Side-chain choices for a minibinder against an actinomycete ABM domain

A binder at this site had to deal with several kinds of chemistry at once. The target, an ABM domain-containing protein from Actinomycetes, presented a helix lying beside beta strands, with nonpolar side chains, backbone hydrogen-bonding groups and charged residues close together. Covering nonpolar surface is generally favorable, but covering a polar group takes away its water, a cost that a new partner must repay.

The target sequence: MTVGFVAFHYPGPEHFEEFVGRVRTACEFVRTRPACLTAECWVTADGEAVVTTGRFESAEALKAAFAAARDSGVITERDEREHRPREFFTLLSR

The starting binder, 64 residues long: SSEEERRMFDLYLKAIQIAFEILDDGYPDLAEFAFDLIDEPDTAEELAEAIEEIKRLYKEENNQ

The two are predicted to dock like this:
Amino acid sequence: MTVGFVAFHYPGPEHFEEFVGRVRTACEFVRTRPACLTAECWVTADGEAVVTTGRFESAEALKAAFAAARDSGVITERDEREHRPREFFTLLSR
Amino acid sequence: SSEEERRMFDLYLKAIQIAFEILDDGYPDLAEFAFDLIDEPDTAEELAEAIEEIKRLYKEENNQ
Repeated sequence: MTVGFVAFHYPGPEHFEEFVGRVRTACEFVRTRPACLTAECWVTADGEAVVTTGRFESAEALKAAFAAARDSGVITERDEREHRPREFFTLLSR
Repeated sequence: SSEEERRMFDLYLKAIQIAFEILDDGYPDLAEFAFDLIDEPDTAEELAEAIEEIKRLYKEENNQ
């Protein structure tokens, strides 16, 4: 069953463009993972958040893609320059 | 049953979400343990118990 994810990052304004670049690189990596349907980088219209959305053919594919991203170093650990906690959700299709 | 399968699926997605939050919060060893643990259960009840154990360990890490 197709599954989704959404992630919100709240980098400080001085680091915003750098963070967008890092997220775009992570999306490019994830997009090549087995059974990835989409992986897209967005910013909110108010400029507060960098948003990642994606879809995978299965929950197992989602898990494997995140494990691969962790192992390759494209997912960074918590950054104190982010002024709000990151939010991450796995999504069910309706 | 299809109810058991759906419950397992929902819990698996929830567990992945929690493991990623743990990784993102800076606890990569616990996150790896969580990713491995969620593949072991055979029933929804066992998976729910695994999720509660992961949450307990995460709370313990944050209190230290």

The binder's first helix supplied most of the interface, running from F9, near target M1, to D24, beside target R86. Its second helix placed F35, I38 and D39 around target K63. Each mutant below was made from, and compared with, the best design up to that point, called the parent. All structures and outcomes were computed by a prediction model, and binding was never measured.

Mutant 1. With F20→I in the binder's first helix, predicted affinity rose sharply. The phenylalanine had lain against target F66, I75 and F88, and the smaller isoleucine kept F66 and F88. Elsewhere, binder L23 picked up target I75, binder F35 reached target A67, and binder D29 formed a salt bridge with target R70. These gains suggest that the ring had been too bulky and that a compact side chain let both helices settle closer. This mutant became the parent.

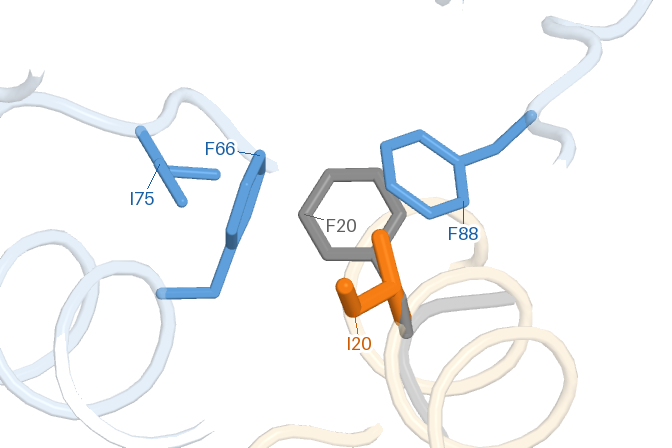
F20→I beside target F66, I75 and F88, with the old side chain in gray, the new one in orange and target residues in blue. Dashes in these pictures mark polar contacts in a single prediction; the text counts only contacts that most of the models share.

Mutant 2. D39→W, in the second helix, caused a large fall in predicted affinity. The aspartate had made a salt bridge with target K63, which a bulky, neutral indole could not replace. The mutant could not be placed reliably on the target, so the lost charge pair was only a plausible cause. The parent kept D39.

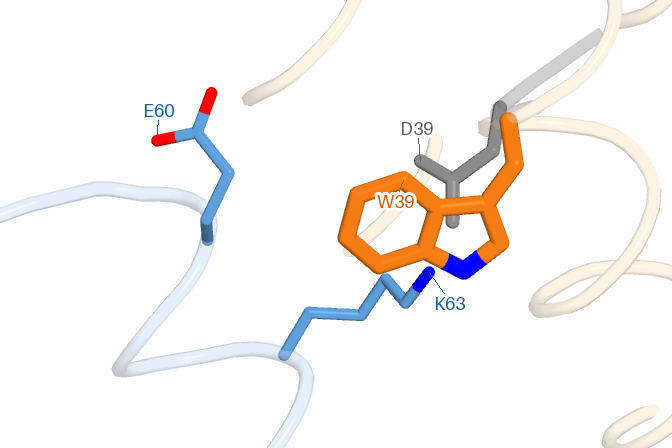
D39→W near target E60 and K63, with the mutant laid onto the parent's pose.

Mutant 3. The loop mutation G26→Y sent predicted affinity steeply down. The glycine had only grazed target E77, and the mutant had no dependable binding position, so contacts did not explain the result. Glycine can adopt backbone angles that other residues find costly, and the loop between the binder's helices may have needed that freedom. G26 stayed.

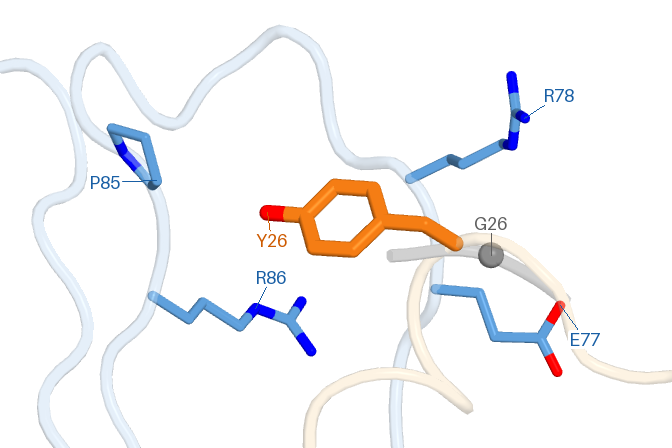
G26→Y near target E77, R78, P85 and R86, with the mutant laid onto the parent's pose.

Mutant 4. After Y12→L in the first helix, predicted affinity fell. The tyrosine had spread across A59, E60 and K63 on the target helix, whereas leucine reached only A59. Binder F35 gained contact with target F66 but lost a backbone hydrogen bond to target K63. The broad ring probably covered this stretch of helix better than a shorter aliphatic group could, and Y12 was retained.

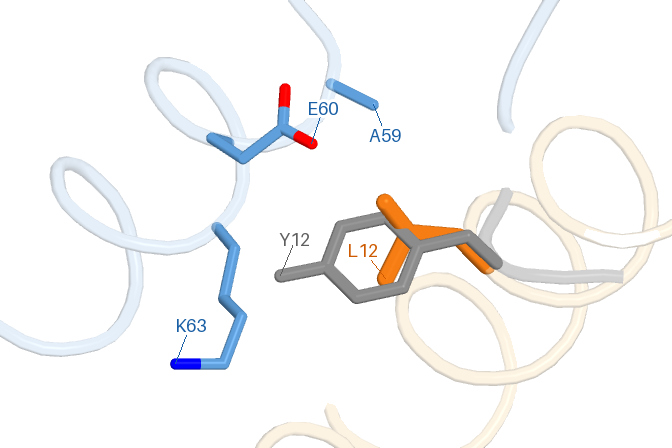
Y12→L with target A59, E60 and K63.

Mutant 5. E21→Q, also in the first helix, raised predicted affinity. The glutamate had made only marginal contact with target F88, but glutamine hydrogen-bonded to the backbone of target R86 and F88. The two side chains are nearly the same size, so the likely advantage was the amide, which can donate a hydrogen bond as well as accept one. Binder F35 also gained target F66, while binder Q17 lost its packing against target F88. The mutation joined F20→I in the parent.

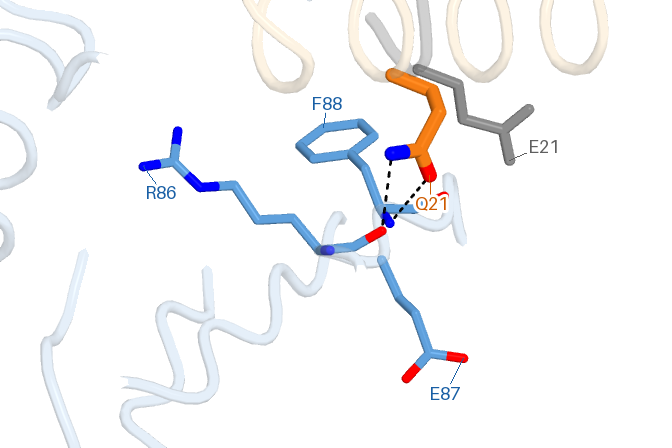
E21→Q alongside target R86, E87 and F88.

Mutant 6. D10→E, early in the first helix, left predicted affinity essentially unchanged. The aspartate had just brushed target L92, and the longer glutamate found no lasting partner. Keeping the same charge at the rim of the interface apparently mattered little, and the mutation was not carried forward.

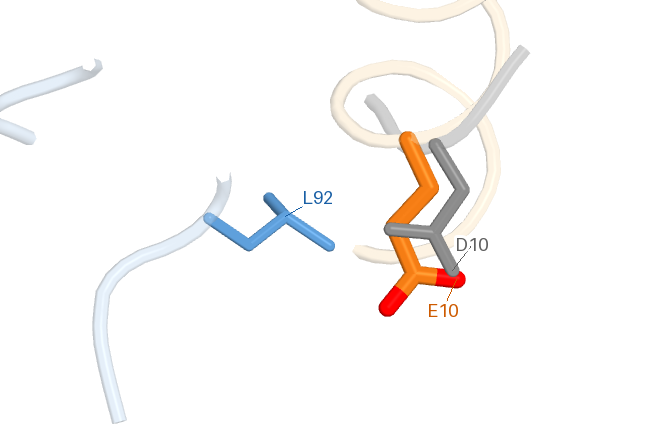
D10→E and target L92.

Mutant 7. When L13→Q was made in the first helix, predicted affinity fell a long way. The leucine had nestled among target V3, A59, T90 and L92. Glutamine lay against target F89 and T90 and hydrogen-bonded to both the backbone and side chain of T90, but the binder sat in a different pose. The leucine had probably been a nonpolar anchor for which new hydrogen bonds were a poor substitute. It remained in the parent.

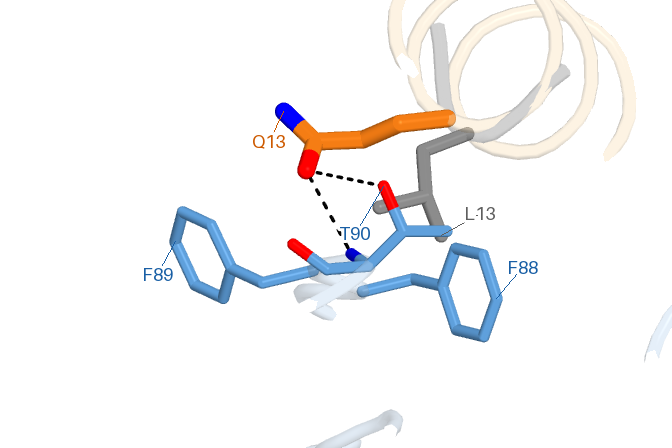
L13→Q with target F88, F89 and T90, the parent binder laid onto the mutant's pose.

Mutant 8. D24→M, at the far end of the first helix, brought a rise in predicted affinity. The aspartate had formed a salt bridge with target R86 and a hydrogen bond to target H9. Methionine gave up both, kept the backbone hydrogen bond to R86, and packed against target A7, H9, R86 and F88. Filling this partly nonpolar patch seemed to be worth more than the polar pairings, perhaps because the carboxylate had to shed water to make them. The parent now carried F20→I, E21→Q and D24→M.

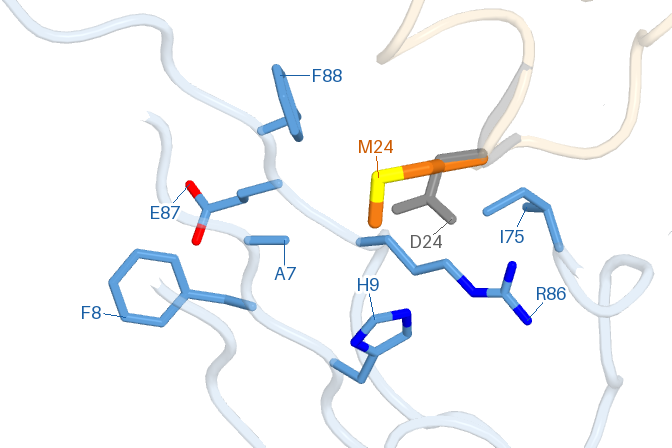
D24→M among target A7, F8, H9, I75, R86, E87 and F88.

Mutant 9. Q17→K, in the middle of the first helix, lowered predicted affinity. The glutamine had rested on target F89 and T90, hydrogen-bonding to the backbone and side chain of T90. Lysine touched target F88 and T90 but made neither bond, plausibly because its amine could not reproduce an amide's paired donor and acceptor. Binder L13 also lost target A59 and its backbone hydrogen bond to T90, and binder M24 lost target H9. The parent kept Q17.

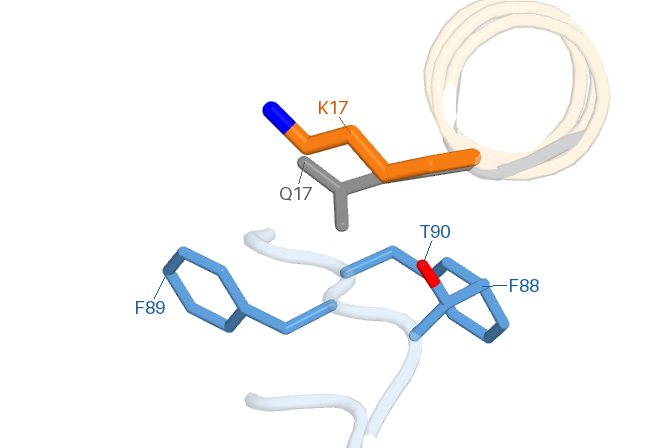
Q17→K next to target F88, F89 and T90.

Mutant 10. At the neighboring position, I16→Q made predicted affinity fall. The isoleucine had packed against A59, L62 and K63 on the target helix. Glutamine kept A59 and K63 and added a hydrogen bond to the backbone of A59, but no longer touched L62. That bond apparently did not repay the cost of putting an amide where a hydrocarbon had fitted, and I16 stayed.

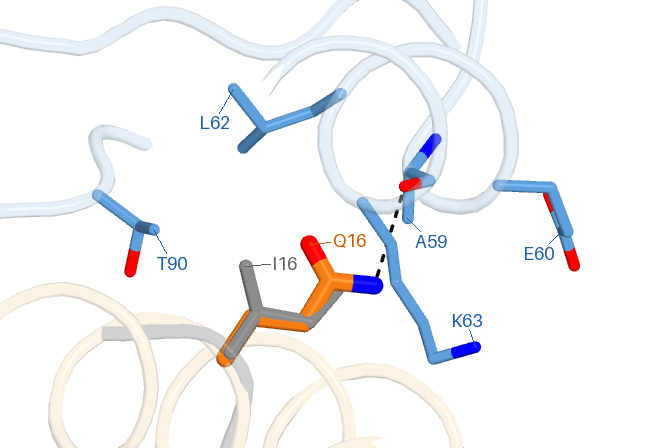
I16→Q with target A59, E60, L62, K63 and T90.

Mutant 11. With L23→V, late in the first helix, predicted affinity dropped. Valine touched target R70 and I75 just as leucine had, so its own contacts did not explain the drop. Farther away, binder D29 lost its salt bridge with target R70 and binder F35 lost target F66, although binder E32 also moved away from the like charge of target D71. The shorter, beta-branched residue may have altered how the second helix sat. The mutation was set aside.

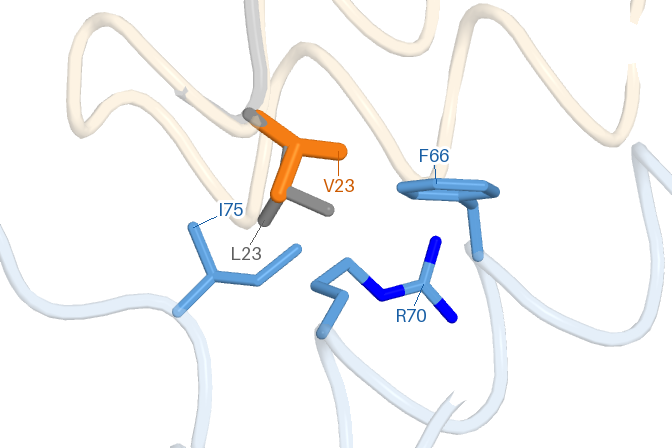
L23→V beside target F66, R70 and I75.

Mutant 12. F35→W, in the second helix, reduced predicted affinity. Tryptophan kept the phenylalanine's contacts with target K63, F66 and A67 and added a hydrogen bond to the backbone of K63. However, target R70 lost its backbone hydrogen bond with binder P28 and its salt bridges with binder D29 and E32. The larger ring may have levered the start of the helix away from that arginine. F35 was retained.

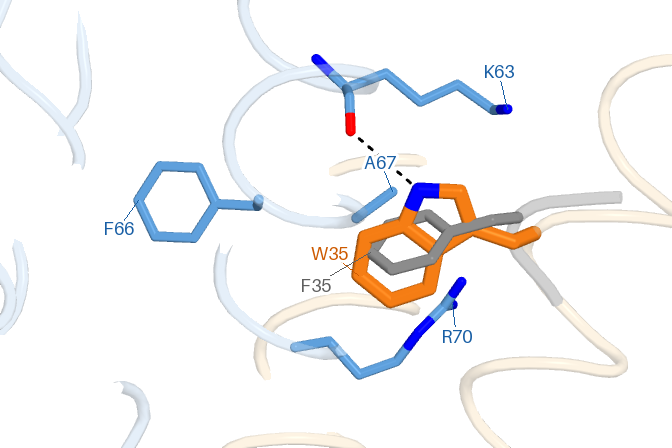
F35→W with target K63, F66, A67 and R70.

Mutant 13. Back at the end of the first helix, M24→W produced a steep fall in predicted affinity. Tryptophan touched all of methionine's target partners, A7, H9, R86 and F88, and added I75, but the backbone hydrogen bond to R86 disappeared. Binder L23 lost target I75, and binder P28 and D29 lost their bonds to target R70, while binder F9 gained target V3. The indole probably crowded its neighbors out of position. The parent kept M24.

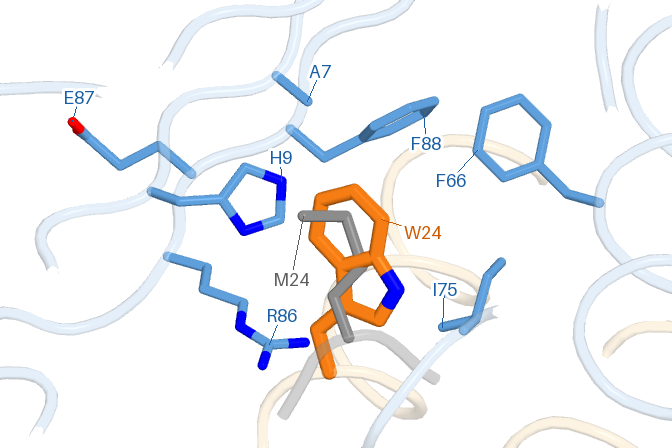
M24→W among target A7, H9, F66, I75, R86, E87 and F88.

Mutant 14. With M24→Y at the same position, predicted affinity held about level. Tyrosine preserved methionine's contacts, including the backbone hydrogen bond to target R86, and also reached target F66 and I75. Binder L13 lost target A59. The patch thus seemed to have room for a single ring, though the extra contacts brought no net benefit, and methionine stayed.

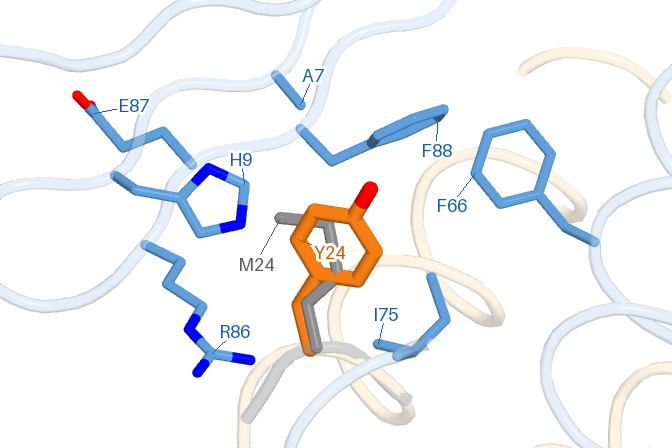
M24→Y among target A7, H9, F66, I75, R86, E87 and F88.

Mutant 15. I16→W, in the first helix, cut predicted affinity severely. Of the isoleucine's target partners, A59, L62 and K63, tryptophan kept only K63. Binder Q21 gained target E87 and binder F35 gained target R70, but binder P28 and D29 lost their bonds to R70, and binder M24 lost target H9. Together with the glutamine mutant, this suggested that position 16 needed a side chain both nonpolar and compact. The parent was unchanged.

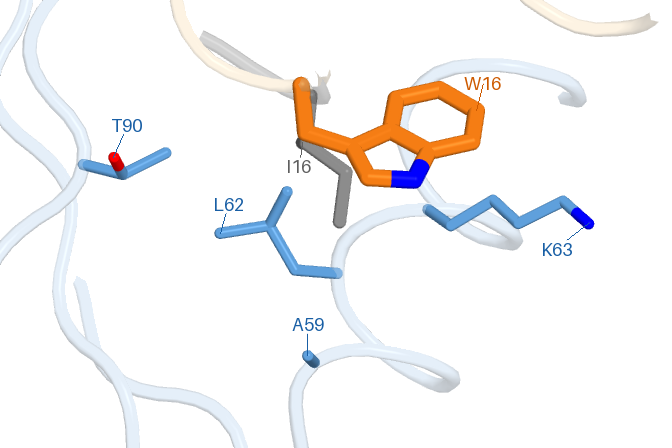
I16→W with target A59, L62, K63 and T90.

Mutant 16. The charge reversal D39→K, in the second helix, lowered predicted affinity. Lysine still touched target K63, but two positive charges now sat close together where the salt bridge had been. Binder L13 also lost target A59. Since both lysine and tryptophan fared worse than aspartate here, the negative charge probably mattered, and D39 was kept.

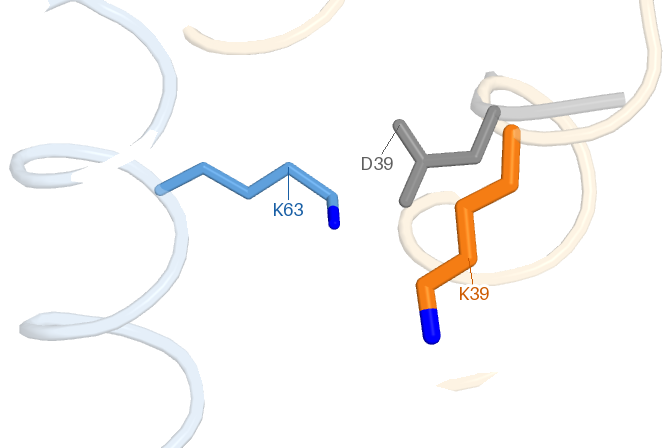
D39→K and target K63.

The best design overall was mutant 8, which combined F20→I, E21→Q and D24→M. Its predicted affinity was far above that of the starting binder, and its interface was modelled with confidence.

Its sequence: SSEEERRMFDLYLKAIQIAIQILMDGYPDLAEFAFDLIDEPDTAEELAEAIEEIKRLYKEENNQ

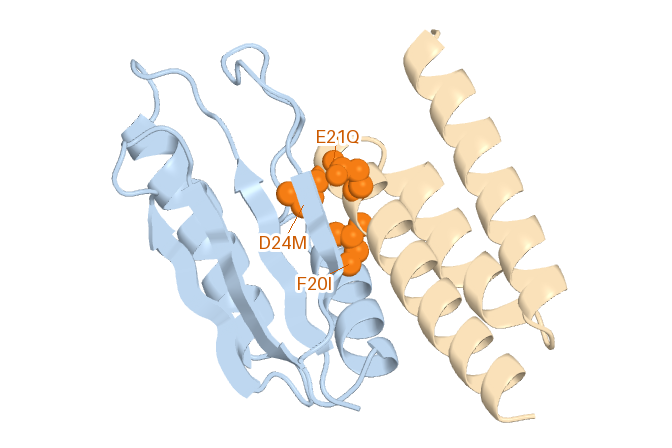
The whole final complex, with the target in pale blue, the binder in pale orange and the side chains that differ from the start as orange spheres.

Against this target, the predictions favored a first helix with a closely fitted nonpolar face. That meant a broad ring at binder position 12 over target A59, E60 and K63, leucine at 13 among target V3, T90 and L92, and leucine at 23 against target R70 and I75. Compact isoleucines suited binder position 16, beside target L62, and position 20, against target F66 and F88. At binder position 24, methionine or tyrosine covered the patch around target A7 and H9 about equally well.

The favored polar residues had specific partners. Binder glutamines at 17 and 21 offered amides to target T90 and to the backbone of target R86 and F88. On the binder's second helix, F35 lay against the target helix, flanked by acidic residues: D39 paired with target K63, while D29 and E32 paired with target R70. Those last two acids were never mutated, but bonds to R70 were lost in several mutants with lower predicted affinity.

The predictions argued against glutamine at binder positions 13 and 16, lysine at 17 and 39, smaller side chains at 12 and 23, and a bulky ring at 20 or in place of the loop glycine at 26. Tryptophan fared worse wherever it was tried, even when it added contacts. The favored side chains fitted their own patch while leaving the surrounding interface in place.